The site on this DUF7226 domain-containing protein from Pasteurellaceae poses a mixed chemical problem. A binder must cover nonpolar side chains on helices and an N-terminal loop while also accommodating nearby carboxylates and exposed backbone groups.

Target sequence: MIINFNDFNELDSTDAPQADDLHKVYTVTSLIGEEPTLSHDDQLLASKMGIVDRQVRYYKAAARILGFLDSKDCLTRAGRDLLSSQGDFMDTIVTAFQYSNIGVCWCTYYQVSSVLDVPLEITEVIKFLNYAFGANLSDSTKKRRAKTLIKWVNEYSQHIRTR

Starting nanobody (VHH): EVQLVESGGGQVETGGSLRLSCQASGSLDSLMLIAWFRQRPGKEREFVATIFTRDDKTTYGSSVKGRFTISRDNAKSTVYLQMNSLKPEDTAVYYCYAKLPGGESWGQGTQVTVSS

Folding the sequences together gives this model.
């Protein structure tokens, strides 16, 4: 049966990631896990990560979307599980993505079980974002967030091809 | 795979309330989301309400927003739909739905009848 979420445009800007690099999502989570006070010091986090302050906020937001940090940027159980995983943390990240609000909606919209199976053409991803966010994101923001989502799926696809 | 069993349906007068229950065979936190759908007479199955398991964010169909509330109780592996201010057009079979990594699961449905 086809699922029809006719009025399903209740996601808001906090559900859509801006951070492109999943390895840096792991890095920000790891730094905060080792020294929790870093969650409130964007300049020091940026220095340790080799990025600018604004990018740190994007990576913390992505970690929140994935459930590794809570609303106060404290490490969650899922974050601790990520950091205790031996070897391939990327599988853990993609599993968390599929449980995120946006990942669940994306898979449901295309009726697939994995984000690896969604159409990645920019126009298709924008169709999904129109459905899921409606007016809660501007058209220009939807285009930028579609590129981030495509990069996340491509990063994982490349990871599984090389392992 | 998860099994879903709905209960709490029945007949109620316009303006009344009912609470539906959906009991899952496993932990609710293993599910990606849980939702209620309904099928009104002569209509296709339509979205009613969703609860996301990551953060308990809830969303509602426009025809029920403000009247229906989805919630959950992890200890009982149960999801609820509180239906208030019921109208005759709410008469339907209500289905519990869950999305999981391996696919999706549906309950068998419970009938709600709202009389004038």
């Amino acid at each position: 049966m086809i699922i029809n979420f006719n009025d399903f445009n209740e996601l808001d800007s906090t559900d859509a990631p801006q951070a492109d690099d999943l390895h840096k999502v792991y890095t920000v989570t790891s730094l905060i896990g080792e020294e929790p006070t870093l969650s409130h010091d964007d300049q020091l986090l940026a220095s340790k990560m080799g990025i600018v302050d604004r990018q740190v906020r994007y990576y913390k937001a992505a970690a929140r979307i994935l459930g590794f940090l809570d609303s106060k940027d404290c490490l969650t159980r899922a974050g601790r599980d990520l950091l205790s995983s031996q070897g391939d943390f990327m599988d853990t990240i993609v599993t968390a993505f599929q449980y995120s609000n946006i990942g669940v909606c994306w898979c449901t919209y295309y009726q697939v079980s994995s984000v690896l199976d969604v159409p990645l053409e920019i126009t298709e991803v924008i169709k999904f974002l129109n459905y899921a966010f409606g007016a809660n994101l501007s058209d220009s923001t939807k285009k930028r967030r579609a590129k981030t989502l495509i990069k996340w799926v491509n990063e994982y696809s490349q990871h599984i091809r090389t392992r | 795979e998860v099994q879903l069993v709905e209960s709490g349906g029945g007949q109620v007068e316009t303006g009344g309330s009912l609470r539906l229950s959906c009991q899952a065979s496993g932990s609710l936190d293993s599910l990606m989301l849980i939702a209620w759908f309904r099928q009104r007479p002569g209509k296709e199955r339509e979205f009613v309400a969703t609860i996301f398991t990551r953060d308990d964010k809830t969303t509602y169909g426009s025809s029920v927003k403000g009247r229906f509330t989805i919630s959950r109780d992890n200890a009982k592996s149960t999801v609820y739909l509180q239906m208030n201010s019921l109208k005759p057009e709410d008469t339907a079979v209500y289905y519990c739905y869950a999305k999981l990594p391996g696919g999706e699961s549906w309950g068998q449905g419970t009938q709600v009848t709202v009389s004038s």

All structures were computed, and each outcome came from comparing modelled interfaces rather than from measurement. Residues are numbered sequentially along each chain, not by an antibody scheme. Target residues are marked as such, and all others belong to the nanobody. The baseline is the best design at the time, initially the starting sequence.

## Round 1

M32Y+T50H+D55T altered CDR1 and CDR2. M32 had rested against target Q98, Y99 and V104, and T50 had grazed target F5 and F8. D55 had hydrogen-bonded to target N101, close to the like charge of target D15. Predicted affinity decreased sharply, and no reliable complex emerged. Larger rings may have crowded the interface, or the hydrogen bond may have been missed.

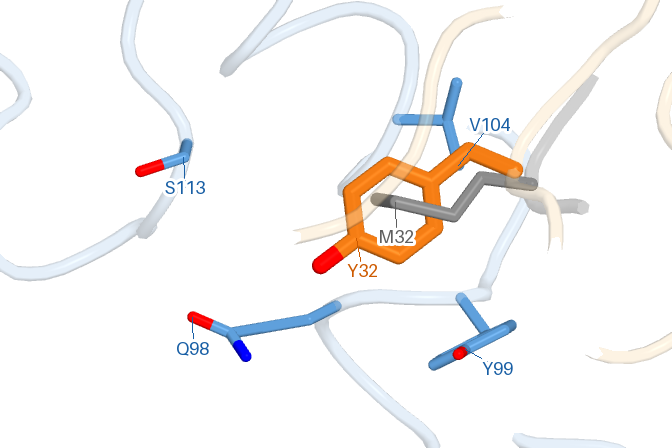
M32Y beside target Q98, Y99, V104 and S113, with the old side chain gray, the new one orange and target residues blue. Here and below, any dashes link polar atoms that lie close in one sampled model; the text counts only contacts that most of the models share.

## Round 2

K99V+L100K changed CDR3, where K99 had hydrogen-bonded to the backbone of target V112 and L100 had made no persistent contact. The variant ranked lower. V99 only brushed target T108, K100 found no partner, and contacts weakened in the other two CDRs. A hydrogen bond had apparently been surrendered for little return.

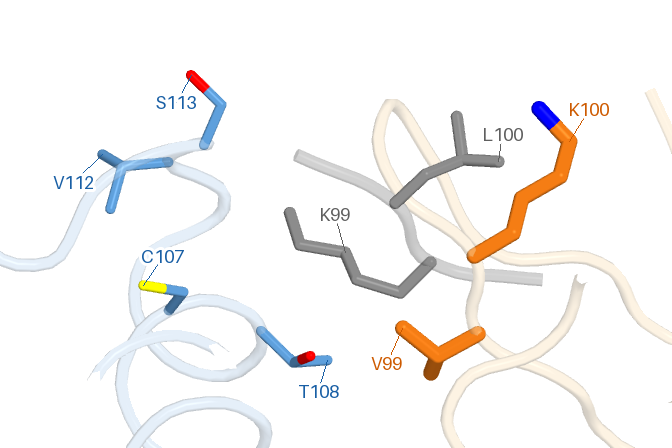
K99V+L100K with target C107, T108, V112 and S113.

## Round 3

L31S+M32A+R54L shortened three side chains. L31 had skimmed target Y99, and M32 had contacted target Q98, Y99 and V104. In CDR2, R54 had hydrogen-bonded to the backbone of target I65, L66 and A96 and lain against target G67 and Y99. The calculation disfavored the combination. A32 retained target Y99 and V104, but S31 made no lasting contact and L54 only faint ones. S30 also lost its backbone hydrogen bond to target Y99, suggesting that CDR1 had loosened.

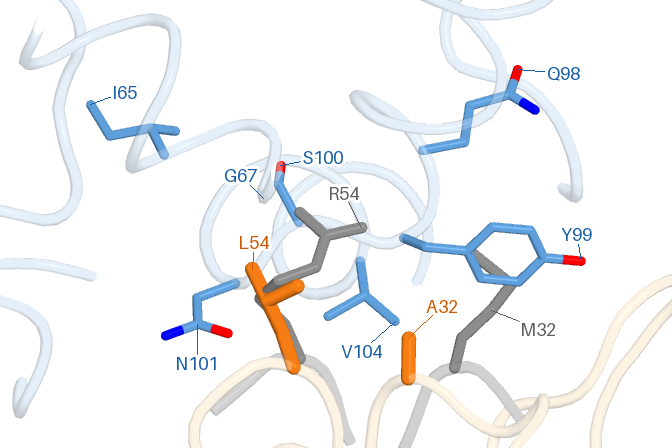
R54L and M32A near target I65, G67, Q98, Y99 and V104.

## Round 4

L31I+R54Q replaced the leucine bordering target Y99 and the arginine bonded to the target backbone. Predicted affinity decreased. I31 remained peripheral, while Q54 approached target R64–G67 only loosely. Glutamine probably gave up arginine's hydrogen bonds without supplying firm nonpolar contact instead.

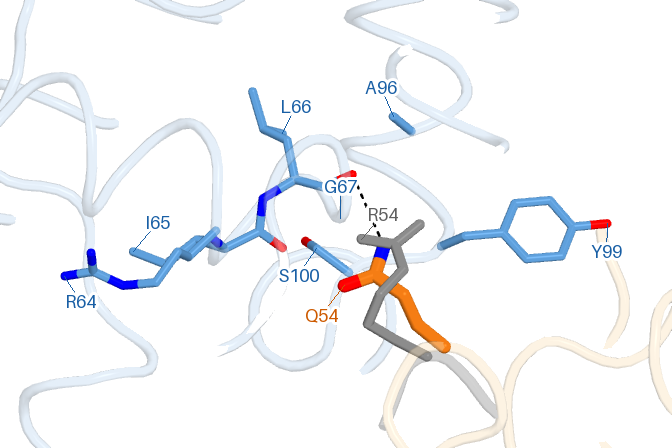
R54Q beside target R64–G67, A96, Y99 and S100.

## Round 5

K99Y+E104Q removed two CDR3 charges. K99 had bonded to the backbone of target V112, and E104 had lightly touched target I3. This pair ranked far lower and could not be placed with confidence. Tyrosine may have been too bulky at position 99, although no dependable contacts were available to support this.

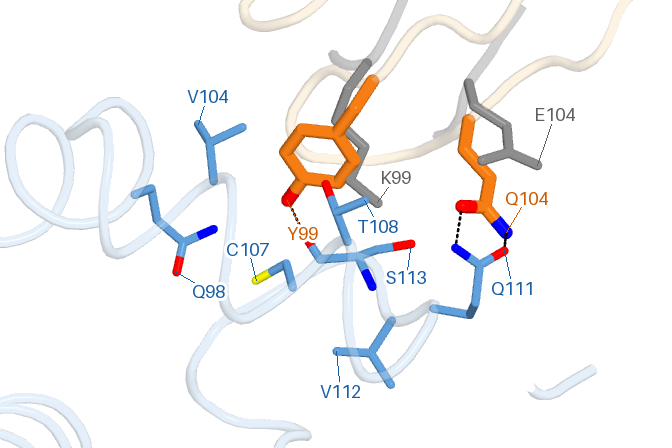
K99Y+E104Q with target V104, C107, T108 and V112.

## Round 6

M32N+F52H+R54S introduced small or polar residues. M32 had covered target Q98, Y99 and V104, and R54 had bonded to the target backbone. F52, in CDR2, had sat among target F8, N101, V104 and C105. The edits were strongly disfavored, leaving the binding mode uncertain. Disturbing two largely nonpolar contacts and a polar anchor together plausibly removed too much support.

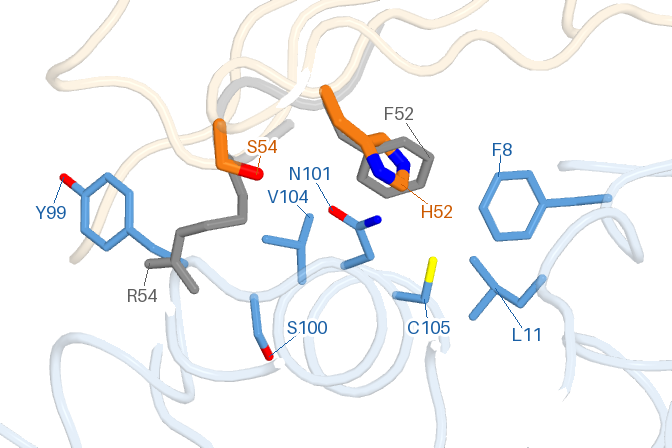
R54S and F52H, overlaid on the baseline pose, with target F8, Y99, N101, V104 and C105.

## Round 7

M32A+K99V+E104Q combined three previously tried edits. The old residues had contacted target Q98, Y99 and V104 (M32), the backbone of target V112 (K99) and, marginally, target I3 (E104). Predicted affinity increased, and all three edits entered the baseline.

A32 kept target Y99 and V104, V99 now met target V104, and P101 reached target Q98. Q104 had no steady partner, and R54 lost its hold on target I65 and G67. Compact nonpolar residues may have let the loops settle around target V104. Each edit had earlier appeared in a lower-ranked variant, so the combination seemed to matter.

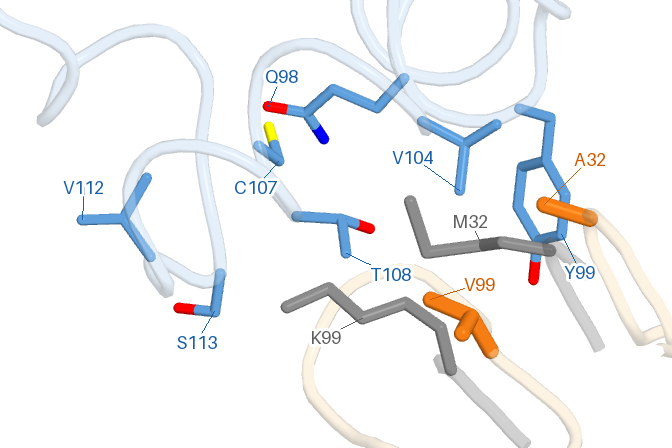
M32A and K99V with target Q98, Y99, V104, T108 and V112.

## Round 8

A32S+L100F+G102Q edited the alanine against target Y99 and V104, along with L100 and G102, which had lightly touched target Y99 and S113, respectively. The variant ranked far below the baseline, and its pose shifted. S32 kept only target V104, and neither F100 nor Q102 engaged the target. F52 lost target V104, while framework E46 approached the like-charged target D7. Added polarity at position 32 or bulk in CDR3 may have unseated the loops.

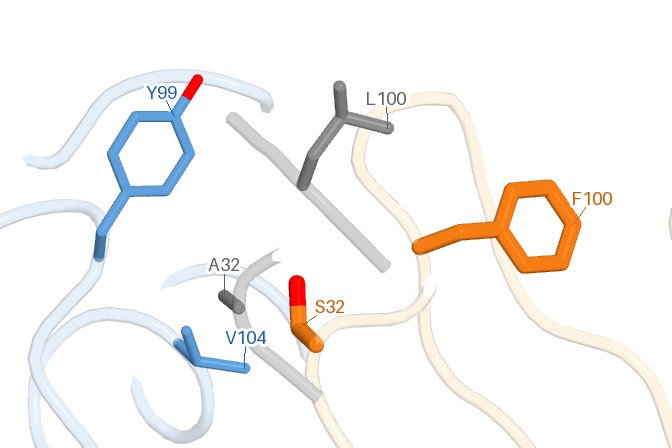
A32S and L100F with target Y99 and V104.

## Round 9

R54L+Y97V replaced R54, by then leaning on target Y99, and Y97, which lay against target I3 at the base of CDR3. The calculation favored the pair, and both edits were carried forward.

L54 nestled against target G67 and S100, and V97 preserved the contact with target I3. L100 gained target Y99 and P101 gained target C107, although V99 left target V104 and S30 and K57 each lost a hydrogen bond. The smaller valine may have let CDR3 reseat. R54L had been part of a disfavored set in round 3, so any benefit probably depended on its surroundings.

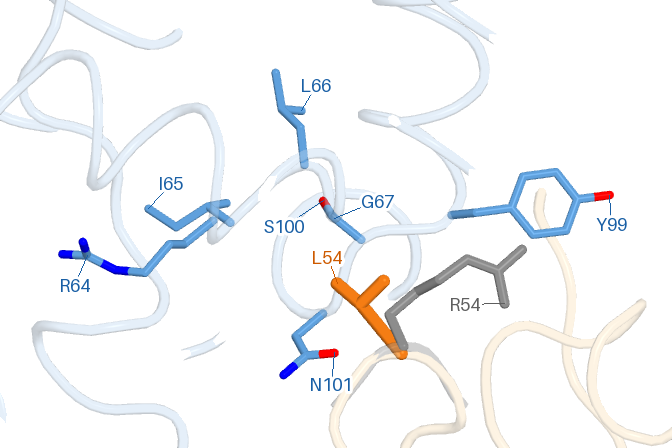
R54L beside target R64–G67, Y99, S100 and N101.

## Round 10

L54N+V99K put polar side chains where L54 had contacted target G67 and S100 and V99 now contacted target I3. A large decrease in predicted affinity followed. N54 hydrogen-bonded to the backbone of target I65, and K99 lay against target T108. However, L100 and P101 lost contacts, and the backbone hydrogen bond between G102 and target V112 disappeared. The new interactions apparently did not compensate for a disturbed CDR3.

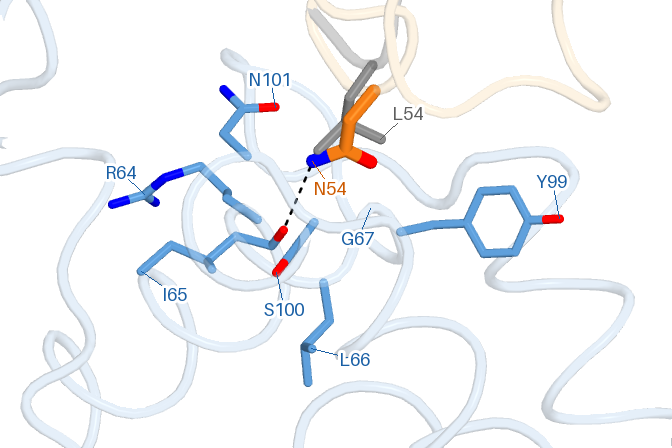
L54N near target I65, L66, G67 and S100.

## Round 11

S30R+T50D added charges at S30, which had just reached target Y99, and T50, which had no regular contact. The design ranked lower. R30 stayed marginal and D50 grazed target F8, while L33 lost target V104 and K57 lost its close contacts with target L11 and D15. A carboxylate beside a phenyl ring may have been costly to desolvate.

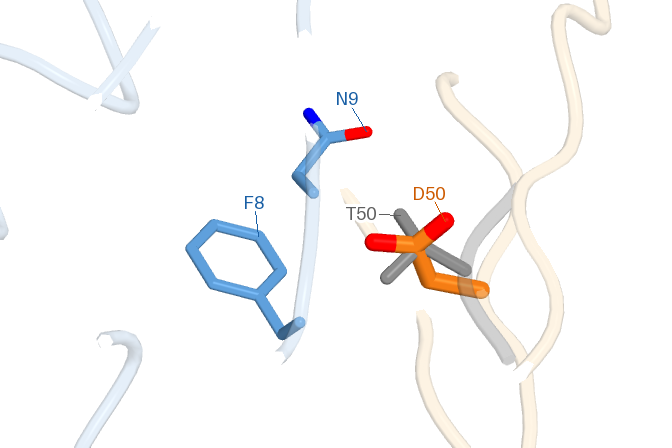
T50D with target F8 and N9.

## Round 12

L54R+D55N+V97Y reversed round 9 and neutralized D55. L54 had touched target G67 and S100, V97 had touched target I3, and D55 had bonded to target N101 near target D15. Predicted affinity fell steeply, with no trustworthy pose. The reversions alone would only have restored the round 7 design, which suggests that D55N contributed. Aspartate may therefore be useful despite the neighboring negative charge.

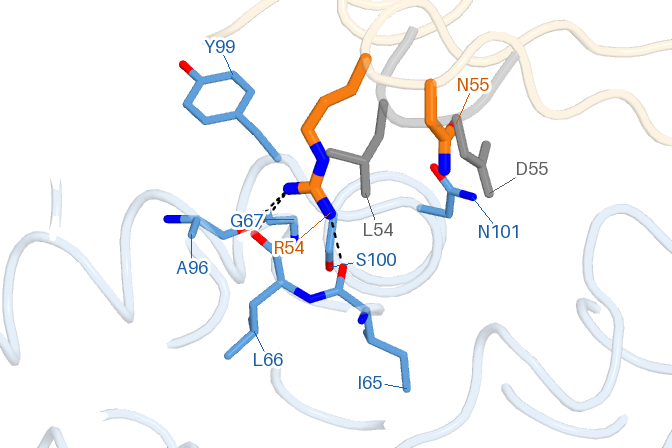
L54R and D55N with target I65, L66, G67, Y99 and N101.

## Round 13

F52I+V97Y exchanged the ring nested among target F8, L11, N101, V104 and C105 and enlarged the valine beside target I3. The calculation strongly disfavored this variant and settled on no clear arrangement. Y97 had been compatible with a defined complex earlier, so the loss of the broad aromatic surface of F52 was the likelier cause.

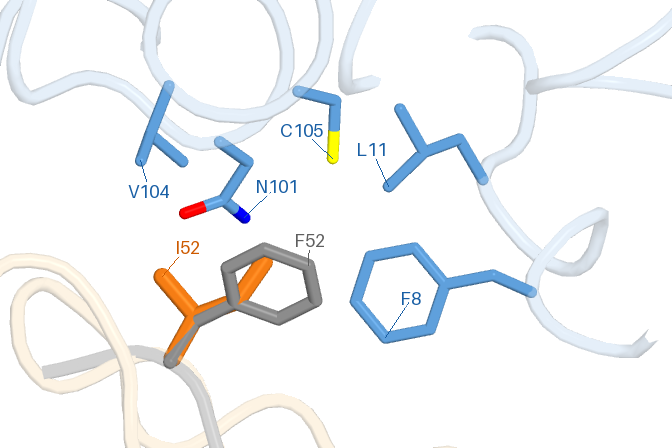
F52I, overlaid on the baseline pose, among target F8, L11, N101, V104 and C105.

## Round 14

L54N+V99K+Q104E again replaced L54, beside target G67 and S100, and V99, beside target I3. Q104 had by now come to touch target I3 and hydrogen-bond to the backbone of target M1. The variant ranked much lower. N54 bonded to the backbone of target I65, and K99 and E104 both touched target I3, but the bond to target M1 was gone. As in round 10, P101 lost target C107 and G102 lost target V112, implicating the two shared edits.

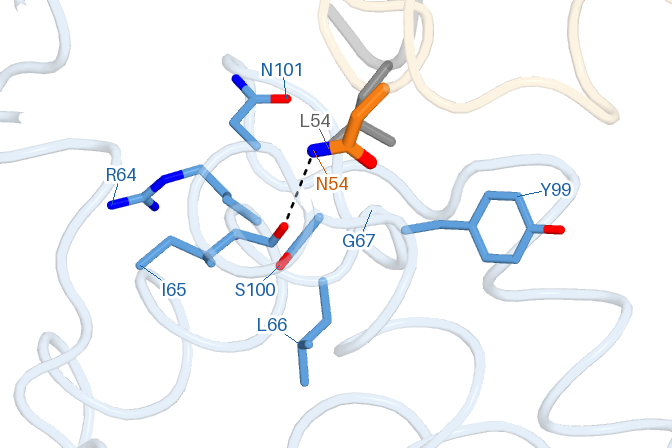
L54N with target R64–G67, Y99 and S100.

## Round 15

A32I+L54I placed isoleucine where A32 had met target Y99 and V104 and L54 had met target G67 and S100. Predicted affinity decreased greatly, and the modelled placement was unreliable. Both positions remained nonpolar, so shape was the probable issue, since isoleucine branches close to the backbone.

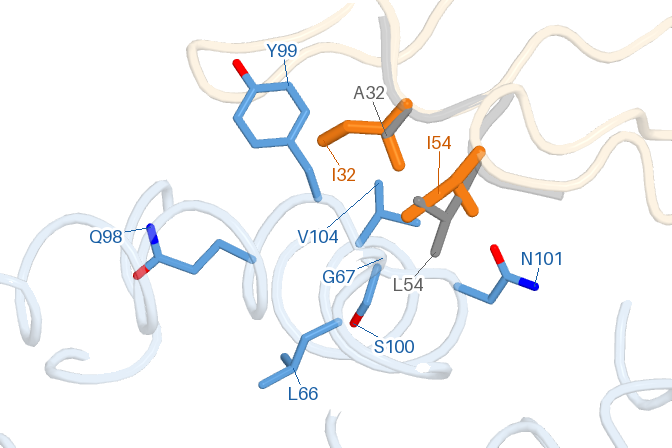
L54I and A32I, overlaid on the baseline pose, near target G67, Y99, S100 and V104.

## Round 16

A32M+V99L enlarged the residues touching target Y99 and V104 (A32) and target I3 (V99). The pair was heavily disfavored. M32 recovered target Q98, S30 regained its hydrogen bond to target Y99, and L99 kept target I3. Elsewhere, F47, F52 and K57 lost close contact with target F8, L11 and D15, respectively. Extra bulk may have eased the far side of the interface away.

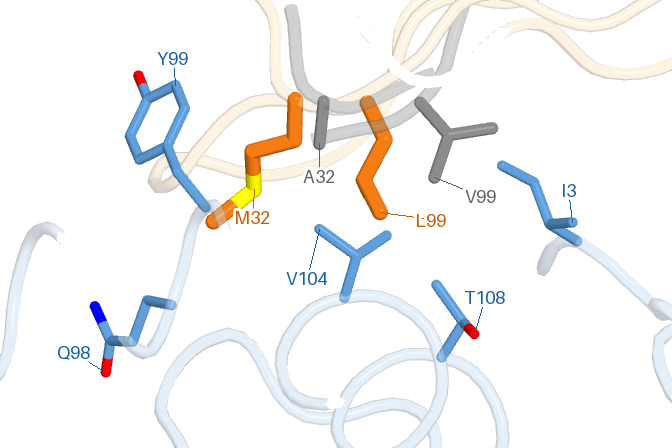
A32M+V99L with target I3, Q98, Y99, V104 and T108.

## Round 17

V99K+L100G removed the nonpolar side chains against target I3 and Y99, respectively. The result ranked far lower. K99 turned to target T108, G100 made no sustained contact, and P101 lost target Q98 and C107. Added charge and a more flexible backbone probably unsettled CDR3.

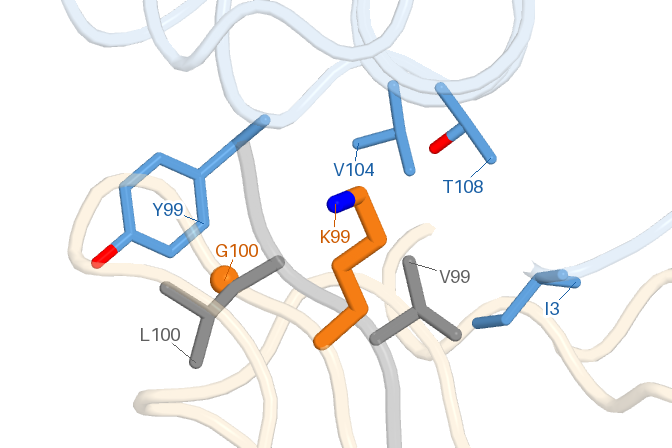
V99K+L100G with target I3, Y99, V104 and T108.

## Round 18

V99T+Q104E changed two residues bordering target I3, of which Q104 had also bonded to the backbone of target M1. Predicted affinity dropped substantially. T99 retained target I3, and E104 hydrogen-bonded to the backbone of target I2 and I3. Yet P101 again lost target C107, and G102 its bond to target V112. Polar groups here may have favored contact with the target's N-terminus at the expense of the CDR3 tip.

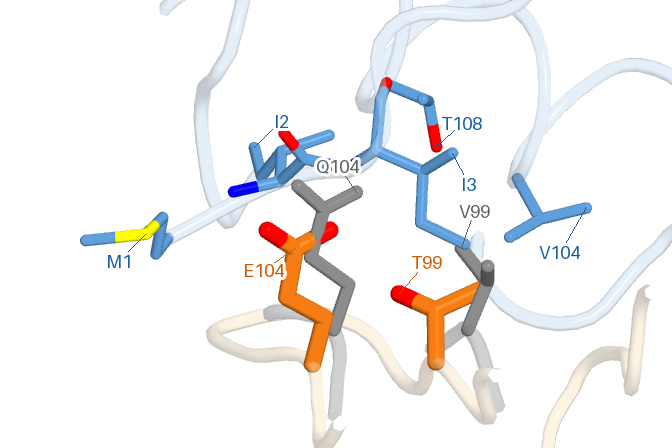
Q104E and V99T with target M1, I2, I3, V104 and T108.

## The resulting design

The round 9 design was best overall. It carried M32A+R54L+Y97V+K99V+E104Q, ranked far above the start and had a confidently predicted interface.

Final sequence: EVQLVESGGGQVETGGSLRLSCQASGSLDSLALIAWFRQRPGKEREFVATIFTLDDKTTYGSSVKGRFTISRDNAKSTVYLQMNSLKPEDTAVYYCVAVLPGGQSWGQGTQVTVSS

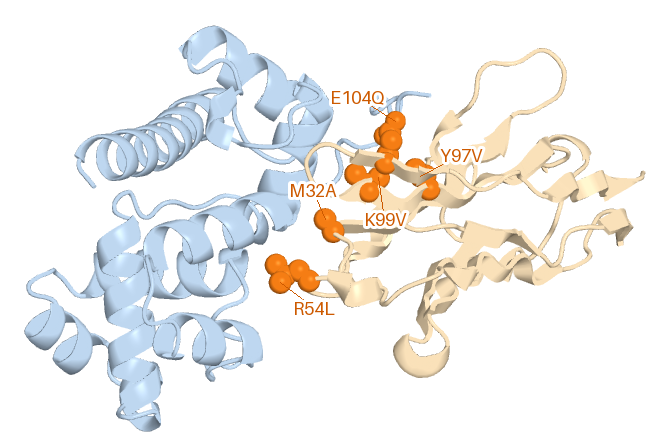
The final complex, with the target pale blue, the nanobody pale orange and side chains that differ from the start as orange spheres.

No edit was tested alone against a baseline, so preferences at single positions remain inferences. The predictions favor a largely nonpolar, closely fitted interface. They favor aromatic F52 among target F8, L11, V104 and C105, small A32 against target Y99 and V104, and leucine at position 54 beside target G67 and S100. Compact V97 and V99 cover target I3, joined around the N-terminal loop by neutral Q104 and framework F37, R45, F47 and W106. At the CDR3 tip, L100 and P101 meet target Q98, Y99 and C107, and G102 bonds to the backbone of target V112.

In the favored design, charged residues have specific partners: K57 pairs with target D12 and D15, K65 with target E10, and D55 with target N101. The predictions argue against bulk or polarity at positions 32 and 99, polar or β-branched replacements for L54, and loss of F52 or D55. They also disfavor combinations that gain a local hydrogen bond while pulling CDR3 from target C107 and V112.